# Shaping a nanobody against a KfrA N-terminal domain

Our starting design was a 121-residue nanobody, modelled against the KfrA N-terminal DNA-binding domain-containing protein from Myxococcota. All structures and binding effects here came from computation, and none was measured at the bench.

Target sequence: MNQDPVTLVAALRNVIEDTGRDFSSMPFFVRPMVRGGFAKRTGQSLEDWQRLASALLSEVKPDTGPAPVRERHPRLREQLEQLAENYRTAPERASKGMGALAGTLQRVQENSRRREEAVRALISWLG

Starting nanobody: DVQLQESGGGSVQAGGSLTLSCTASGLVSRINLMGWYRQAPGKERELIATISNKLFAIYKDSVQGRFIITRDNTGDNTKSTVTLQMNRLKPEDTAVYYCNTWIKATNKQTWGQGTRVTVSS

The two are predicted to dock like this:
């Protein structure tokens, strides 16, 4: 696994931005429900995740070790675990809709797997 | 225009199940989302489940895993039906449930009259 923290944090930011795009593609009256669910499952709002990812990206350099990051962000590992779990369980939530198209479910599964993997790579680096 | 006819509902004891049904007629081929809101006494109406014309469903977390929304996109283009199977009901699910449809092209929502669901302890 590449241990470059800049690449790992950039991947986290991209995952959060992708999630934001998914929510923004929904009608305005659906957005509170999906944003609320995301916040409940991950422990903080999408906007808070965006701020955290931006802060991390401004703080890390290619040679930054994980210990300073853990000290500055003492809840980060717990937060990332909740985020990874949110993506791991997303296909189960989609499949319980009874009638989801096979192609749509496959796309949700692939995107969720990709997002979970990016988050877990950062967790592994953080230690 | 879209016209909605709701059915189902009633009273059950906690742990029980109910199925709500909502049939849309009129401009049904243009409906992008169908779903349910609910309003408990003294609370604001909240969206609890919605399903797209591509049959992708989204649930409020408090009902995820207990409620199942399905939508029938088969048959002719004069009717479309959405159902909500509600399992493992809790007293907190007591509310009036409203069927809702949304047409993206006109940004128009249409509402059912509401169906009372009572869950006793």
């Amino acid at each position: 696994m590449n241990q470059d923290p800049v690449t790992l944090v950039a991947a986290l930011r991209n995952v959060i931005e992708d999630t934001g795009r998914d929510f923004s593609s929904m009608p305005f009256f659906v957005r509170p429900m999906v944003r609320g669910g995301f916040a409940k499952r991950t422990g903080q709002s999408l906007e808070d995740w965006q701020r955290l990812a931006s802060a991390l990206l401004s703080e890390v350099k290619p040679d930054t070790g994980p210990a300073p990051v853990r000290e500055r962000h003492p809840r980060l590992r717990e937060q990332l675990e909740q985020l990874a779990e949110n993506y791991r369980t997303a296909p189960e939530r989609a499949s319980k809709g009874m009638g989801a198209l096979a192609g749509t479910l496959q796309r949700v599964q692939e995107n969720s797997r990709r997002r979970e993997e990016a988050v877990r790579a950062l967790i592994s680096w953080l230690g | 225009d879209v016209q909605l006819q709701e059915s189902g509902g009633g009273s059950v004891q906690a742990g029980g199940s109910l199925t709500l049904s909502c049939t849309a007629s009129g401009l049904v081929s243009r409906i992008n989302l169908m779903g349910w809101y609910r309003q408990a006494p003294g609370k604001e109406r909240e969206l609890i489940a919605t399903i797209s014309n591509k049959l992708f469903a989204i649930y409020k977390d408090s009902v995820q895993g207990r409620f199942i929304i399905t939508r029938d996109n088969t048959g002719d283009n004069t009717k479309s039906t959405v159902t909500l199977q509600m399992n493992r009901l809790k007293p907190e699910d007591t509310a009036v449930y409203y069927c809702n449809t949304w047409i993206k092209a006109t940004n128009k929502q249409t509402w059912g009259q509401g169906t009372r669901v009572t869950v006793s302890s």

Numbering runs sequentially along each chain, without an antibody scheme. The nanobody sat across two neighboring surfaces. Its L33 in CDR1, framework L47, and W102 and Q109 in CDR3 gathered around the target's hydrophobic P27–M33 stretch. CDR2 lay along the target's K96–G99 loop and reached the helices nearby, while framework D61 formed a salt bridge with target R41.

Every mutation was on the nanobody, and each mutant was built from the current lead and compared with it.

## 1. T50H and K54T

We began in CDR2, where T50 only grazed target M33 and K54 had no lasting contact. Predicted affinity decreased, so the starting design stayed. The mutant could not be placed reliably on the target. Histidine may have been too bulky at 50, but the paired mutations left that unresolved.

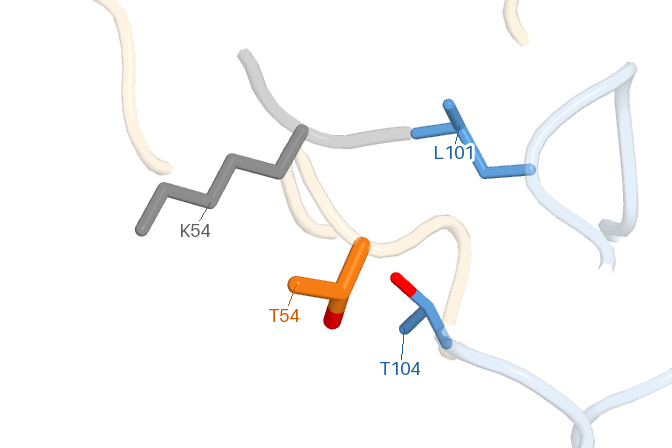
K54T near target L101 and T104, with the old side chain gray, the new one orange and the target's residues blue. Dashes in these pictures mark polar contacts in a single prediction; the discussion ignores those that don't recur across predictions.

## 2. N107D

N107 in CDR3 had no consistent partner on the target. With aspartate there, predicted affinity was essentially unchanged, and the lead stood. D107 found no partner either, although nanobody K54 now met target L101. The added charge probably lay too far out to matter.

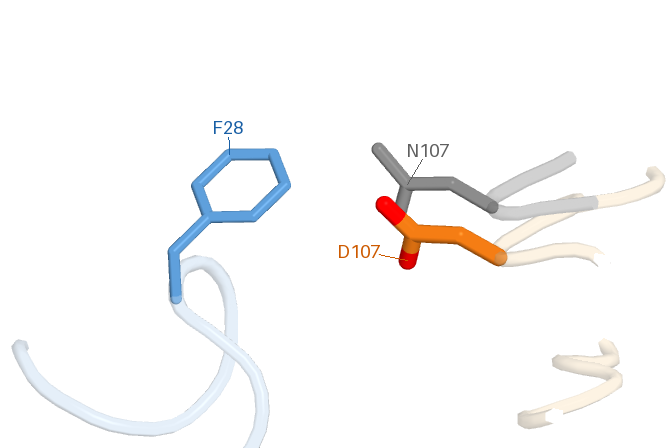
N107D with target F28.

## 3. L55G and W102Y

L55 in CDR2 rested against target G99, and W102 in CDR3 against P27 and F29. This mutant performed on a par with the lead in silico and was not kept. G55 brushed target G97–G99, while Y102 held both of tryptophan's contacts. Unless the effects cancelled, the leucine side chain was dispensable and a smaller ring sufficed at 102.

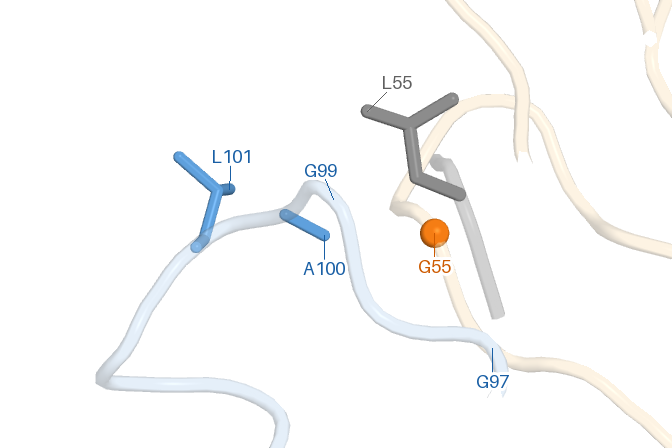
L55G beside target G97, G99, A100 and L101.

## 4. L55V, I58V and Y59F

Here three CDR2 residues changed. L55 touched target G99, I58 touched M26, M33 and V34, and Y59 hydrogen-bonded to the K96 backbone. The combination was expected to hurt, and we moved on without it. No dependable binding mode emerged. A shorter side chain at 58 or the missing hydroxyl at 59 could have loosened the fit.

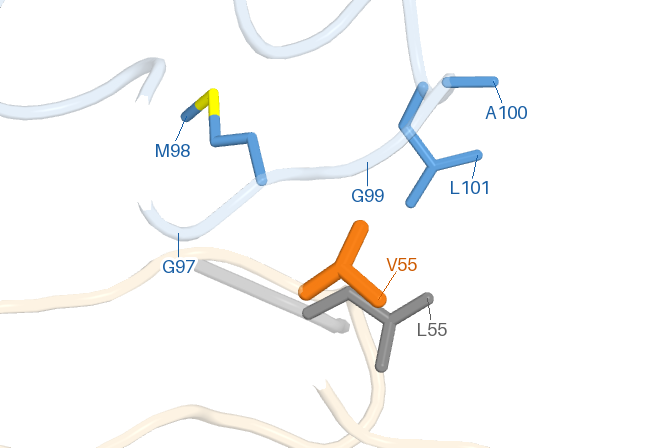
L55V along the target's G97–L101 loop.

## 5. Q109L

Q109 in CDR3 lay against the ring of target F29. The leucine mutant was predicted to bind more tightly and became the current lead. L109 kept that contact, and nanobody L47 also reached F29, though L33 lost target P27. A hydrocarbon side chain likely suited the aromatic surface better than a polar amide, which gives up favorable interactions with water when buried.

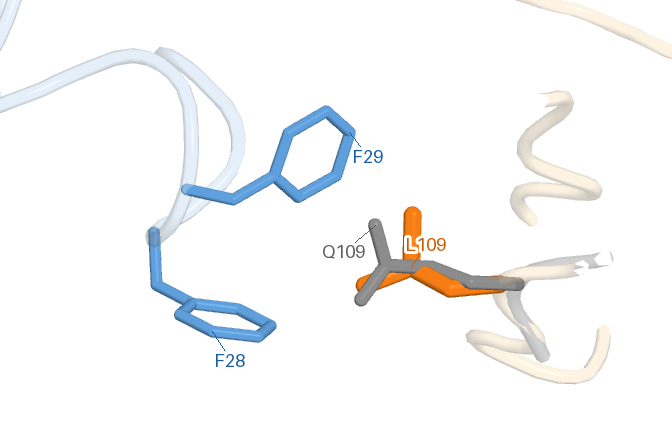
Q109L next to target F28 and F29.

## 6. L55G, F56R and L109Q

In this lead, L55 contacted target G99, F56 contacted M98 and T104, and L109 contacted F29. Predicted affinity fell sharply, and the mutant was dropped. Its placement was too uncertain to read contacts from. It had undone the previous gain and put a charge where a ring met a largely nonpolar surface, and both plausibly contributed.

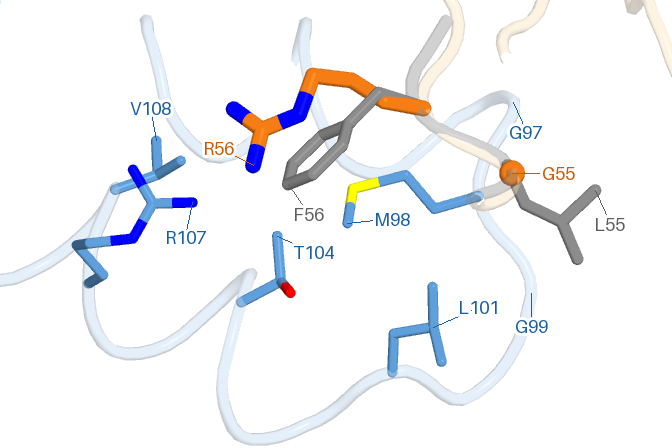
F56R and L55G laid onto the earlier design's pose, near target G97–G99, L101, T104, R107 and V108.

## 7. I58V

I58 in CDR2 now leaned on target M26 and M33. Removing a single carbon was expected to reduce affinity, so isoleucine stayed. The model could not settle on a position for this mutant. Valine was perhaps too short to reach the methionines, which may also partly explain mutant 4.

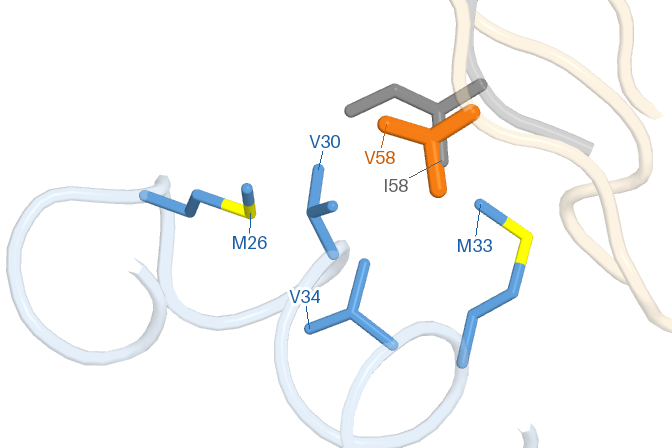
I58V facing target M26, V30, M33 and V34.

## 8. L33Y and I58L

L33 in CDR1 touched target F29, while I58 touched M26 and M33. This pair outperformed the lead by a wide margin in silico and replaced it. Y33 spanned both P27 and F29, L58 kept M26, and nanobody N107 and L109 picked up target F28. Aromatic rings sit well against proline and phenylalanine, and leucine's different branching may have eased the fit, but the credit could not be divided.

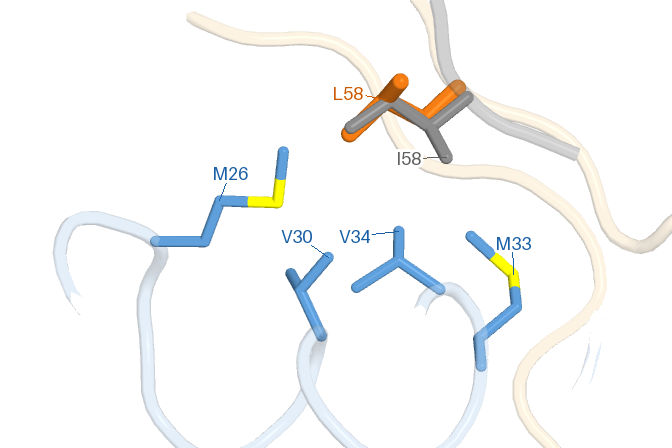
I58L among target M26, V30, M33 and V34.

## 9. T50Y and L109G

T50 skimmed target F29 and V30, and L109 covered F28 and F29. The mutant was predicted to bind much more weakly and was set aside. Y50 did contact target V30 and M33, but G109 held nothing, and nanobody N107 lost F28. Uncovering the two phenylalanines was probably costly, and tyrosine may have added crowding.

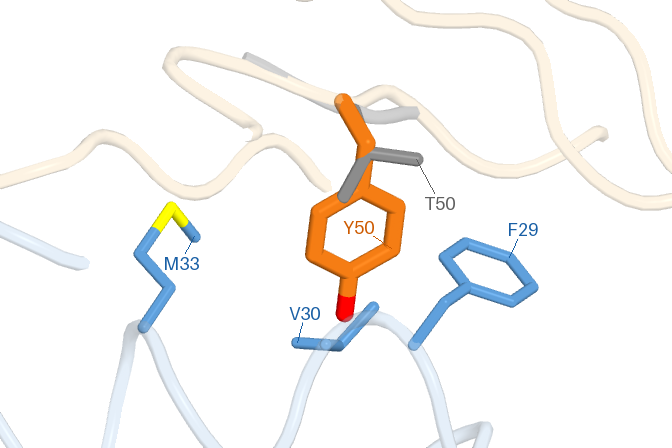
T50Y near target F29, V30 and M33.

## 10. Y33L, K54Y and L109W

Y33 lay over target P27 and F29, K54 just reached L101, and L109 met F28 and F29. Together these mutations were expected to hurt badly, and none was retained. There was no trustworthy model of the complex. Losing the ring at 33 was one candidate cause, and excess bulk at 54 or 109 was another.

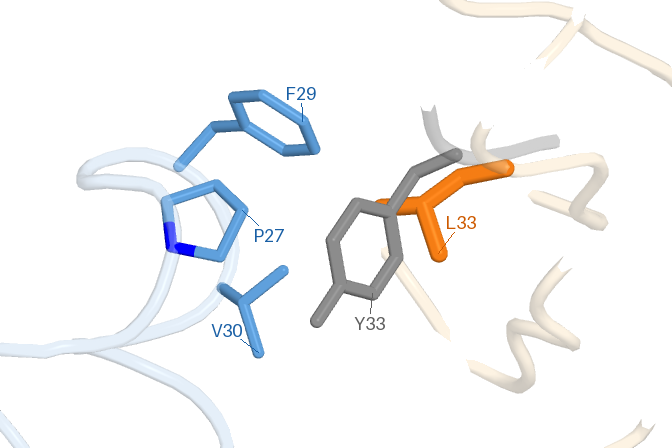
Y33L beside target P27, F29 and V30.

## 11. T50R

T50 made only glancing contact with target F29 and V30. Arginine brought a steep drop in predicted affinity, leaving the lead in place. The mutant had no well-defined position on the target. A long, charged side chain probably could not fit beside this hydrophobic patch. Histidine and tyrosine had also appeared here in losing mutants, consistent with limited room.

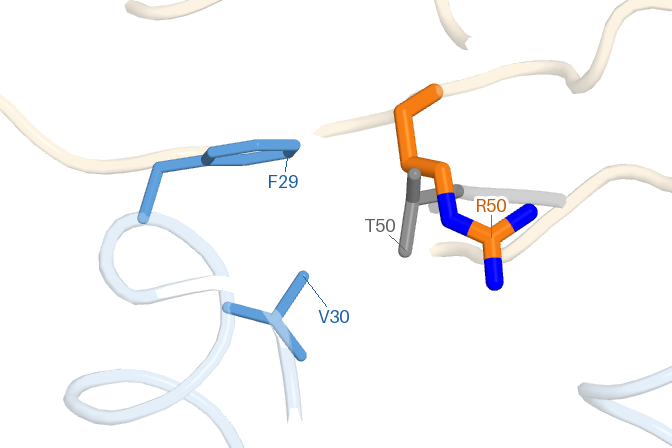
T50R with target F29 and V30.

## 12. Y33H and L58F

Y33 contacted target P27 and F29, and L58 contacted M26. The double mutant underperformed in silico and went no further. H33 kept only F29, while F58 touched M26 and V30, and nanobody T50 moved against F29. The added contacts apparently did not make up for the smaller, more polar ring at 33, or phenylalanine was itself an awkward fit.

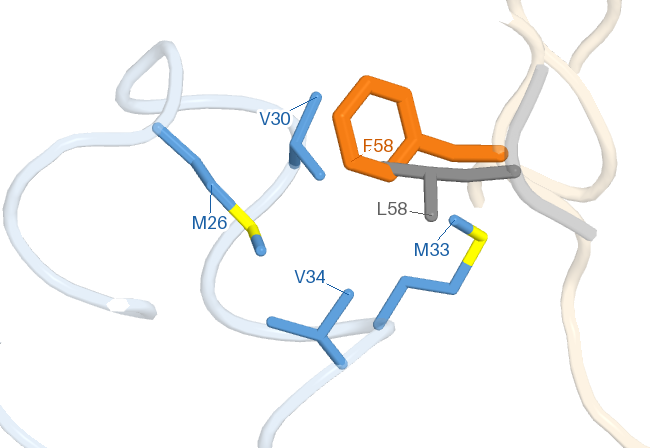
L58F facing target M26, V30, M33 and V34.

## 13. L58Q and Y59F

In this lead, L58 rested on target M26 and Y59 on G97. Predicted affinity went down, so both residues stayed. Q58 touched M26 and V34, and F59 kept G97, but nanobody N107 and L109 came away from target F28. An amide among hydrophobic side chains may have been unfavorable, though the lost hydroxyl could have shared the blame.

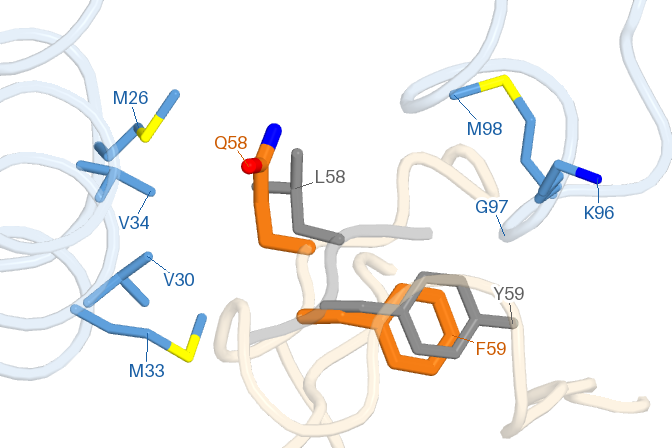
L58Q and Y59F near target M26, V30, M33, V34 and K96–M98.

## 14. L55G, F56Y and A57P

These three neighbors sat in CDR2. L55 touched target G99 and made a backbone hydrogen bond with A100, F56 met A94 and T104, and A57 grazed A94 and G97. The set was expected to enhance affinity, and it became the current lead.

G55 now hydrogen-bonded to target G99, backbone to backbone. Y56 spread across A94, M98, T104 and V108, and P57 settled against G97 and M98. Nanobody L58, D61 and T70 gained target V34, G37 and G97, respectively, while N107 and L109 lost F28. Flexible glycine and rigid proline may together have shaped CDR2 to the target loop, but no single mutation could claim the gain.

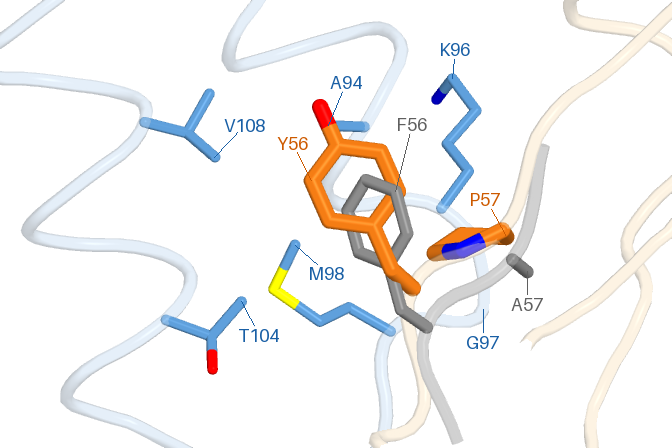
F56Y and A57P against target A94, K96–M98, T104 and V108.

## 15. Y33F and Y59F

Both mutations removed a hydroxyl. Y33 lay on target P27 and F29, and Y59 hydrogen-bonded to the K96 backbone. Much weaker binding was predicted, and the tyrosines stayed. F33 kept its partners, but F59 lost the bond and only brushed M33. Nanobody G55 lost its bond too, and Y56 left target A94 and V108, while CDR3 gained F28. This suggested that CDR2 had slipped from its seat.

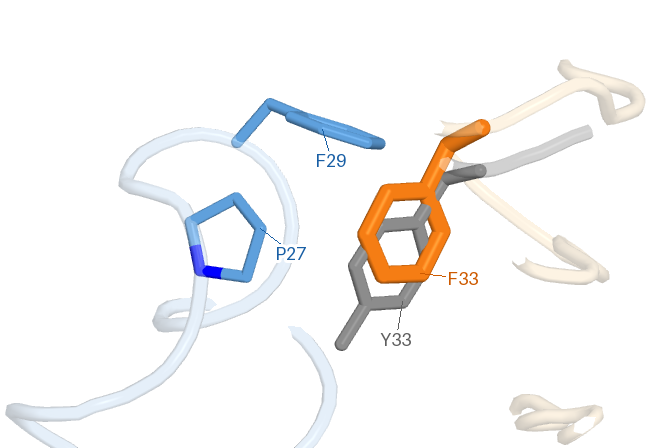
Y33F over target P27 and F29.

## 16. Y33F

Next, Y33 changed alone, at the same target P27–F29 patch. This was expected to hurt, so the lead held. F33 kept both contacts, and nanobody N107 and L109 gained target F28, but G55 lost its bond to G99. The local contacts did not explain why the hydroxyl mattered. The larger drop in mutant 15 implied that Y59F carried a cost of its own.

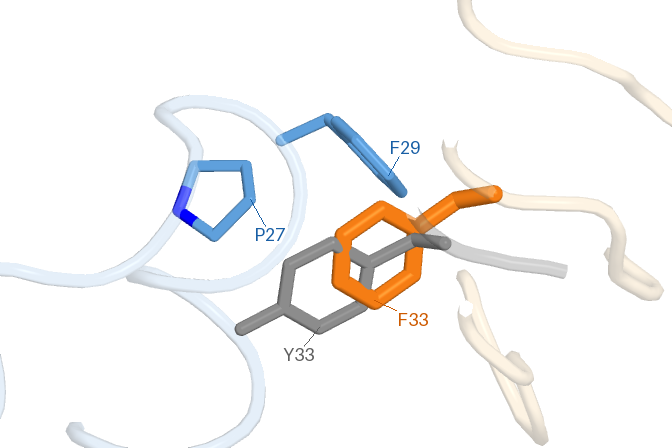
The single mutation Y33F with target P27 and F29.

## 17. G55Y and L58W

G55 made its backbone bond with target G99, and L58 nestled against M26 and V34. In silico, the mutant underperformed severely and was discarded. It could not be positioned with any certainty. Two large rings probably overfilled a close-fitting surface, although either might have been enough.

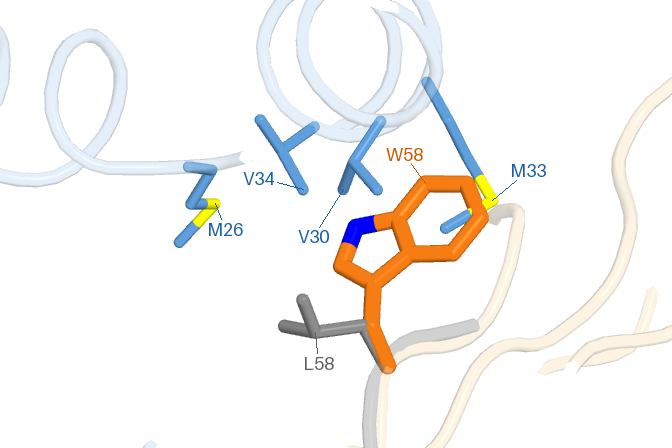
L58W laid onto the earlier design's pose, with target M26, V30, M33 and V34.

## 18. K54I, Y56N and L109M

K54 touched target L101, Y56 covered A94, M98, T104 and V108, and L109 met F29. Predicted affinity declined, and the lead was unchanged. I54 only skimmed L101, and N56 skimmed M98 and L101. Nanobody G55 lost its hydrogen bond, and L58 lost target M26 and V34, although M109 and W102 reached F28. Losing the broad ring at 56 seemed the likeliest cause, but it was not tested alone.

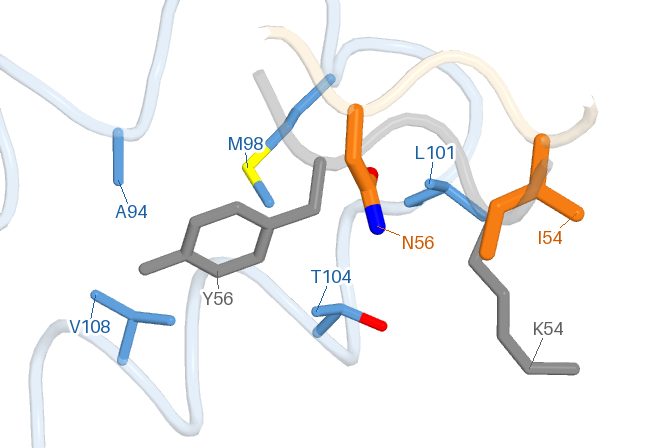
Y56N and K54I near target A94, M98, L101, T104 and V108.

## What the predictions favored

The best design was mutant 14, which carried L33Y, L55G, F56Y, A57P, I58L and Q109L. It had a confidently modelled interface and was predicted to bind far more tightly than the start.

Final nanobody: DVQLQESGGGSVQAGGSLTLSCTASGLVSRINYMGWYRQAPGKERELIATISNKGYPLYKDSVQGRFIITRDNTGDNTKSTVTLQMNRLKPEDTAVYYCNTWIKATNKLTWGQGTRVTVSS

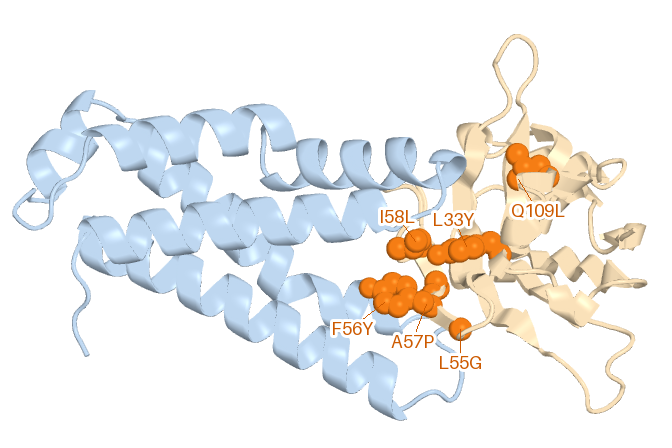
The final complex, with the target pale blue, the nanobody pale orange and side chains that differ from the start as orange spheres.

At the target's P27–M33 patch, the predictions favored nonpolar and aromatic cover: tyrosine at nanobody position 33, a ring at 102, and leucine at 109 alongside L47. Position 58 did best with a medium-sized aliphatic side chain facing target M26 and V34.

Along the target's K96–G99 loop, they favored a close backbone fit, with G55, Y56 and P57 acting as a set and Y59 keeping its hydroxyl for the K96 backbone. Nanobody D61 paired with target R41 in both the starting and final designs, though it was never varied.

The predictions argued against arginine at 50, valine at 58 and phenylalanine at 33. Less directly, they disfavored other bulky residues at 50, polar replacements for the ring at 56, large rings or an amide at 58, and glycine at 109. Extra contact with target F28 was no reliable guide, since several mutants gained it while losing their hold on the loop. The strongest modelled design held both surfaces at once.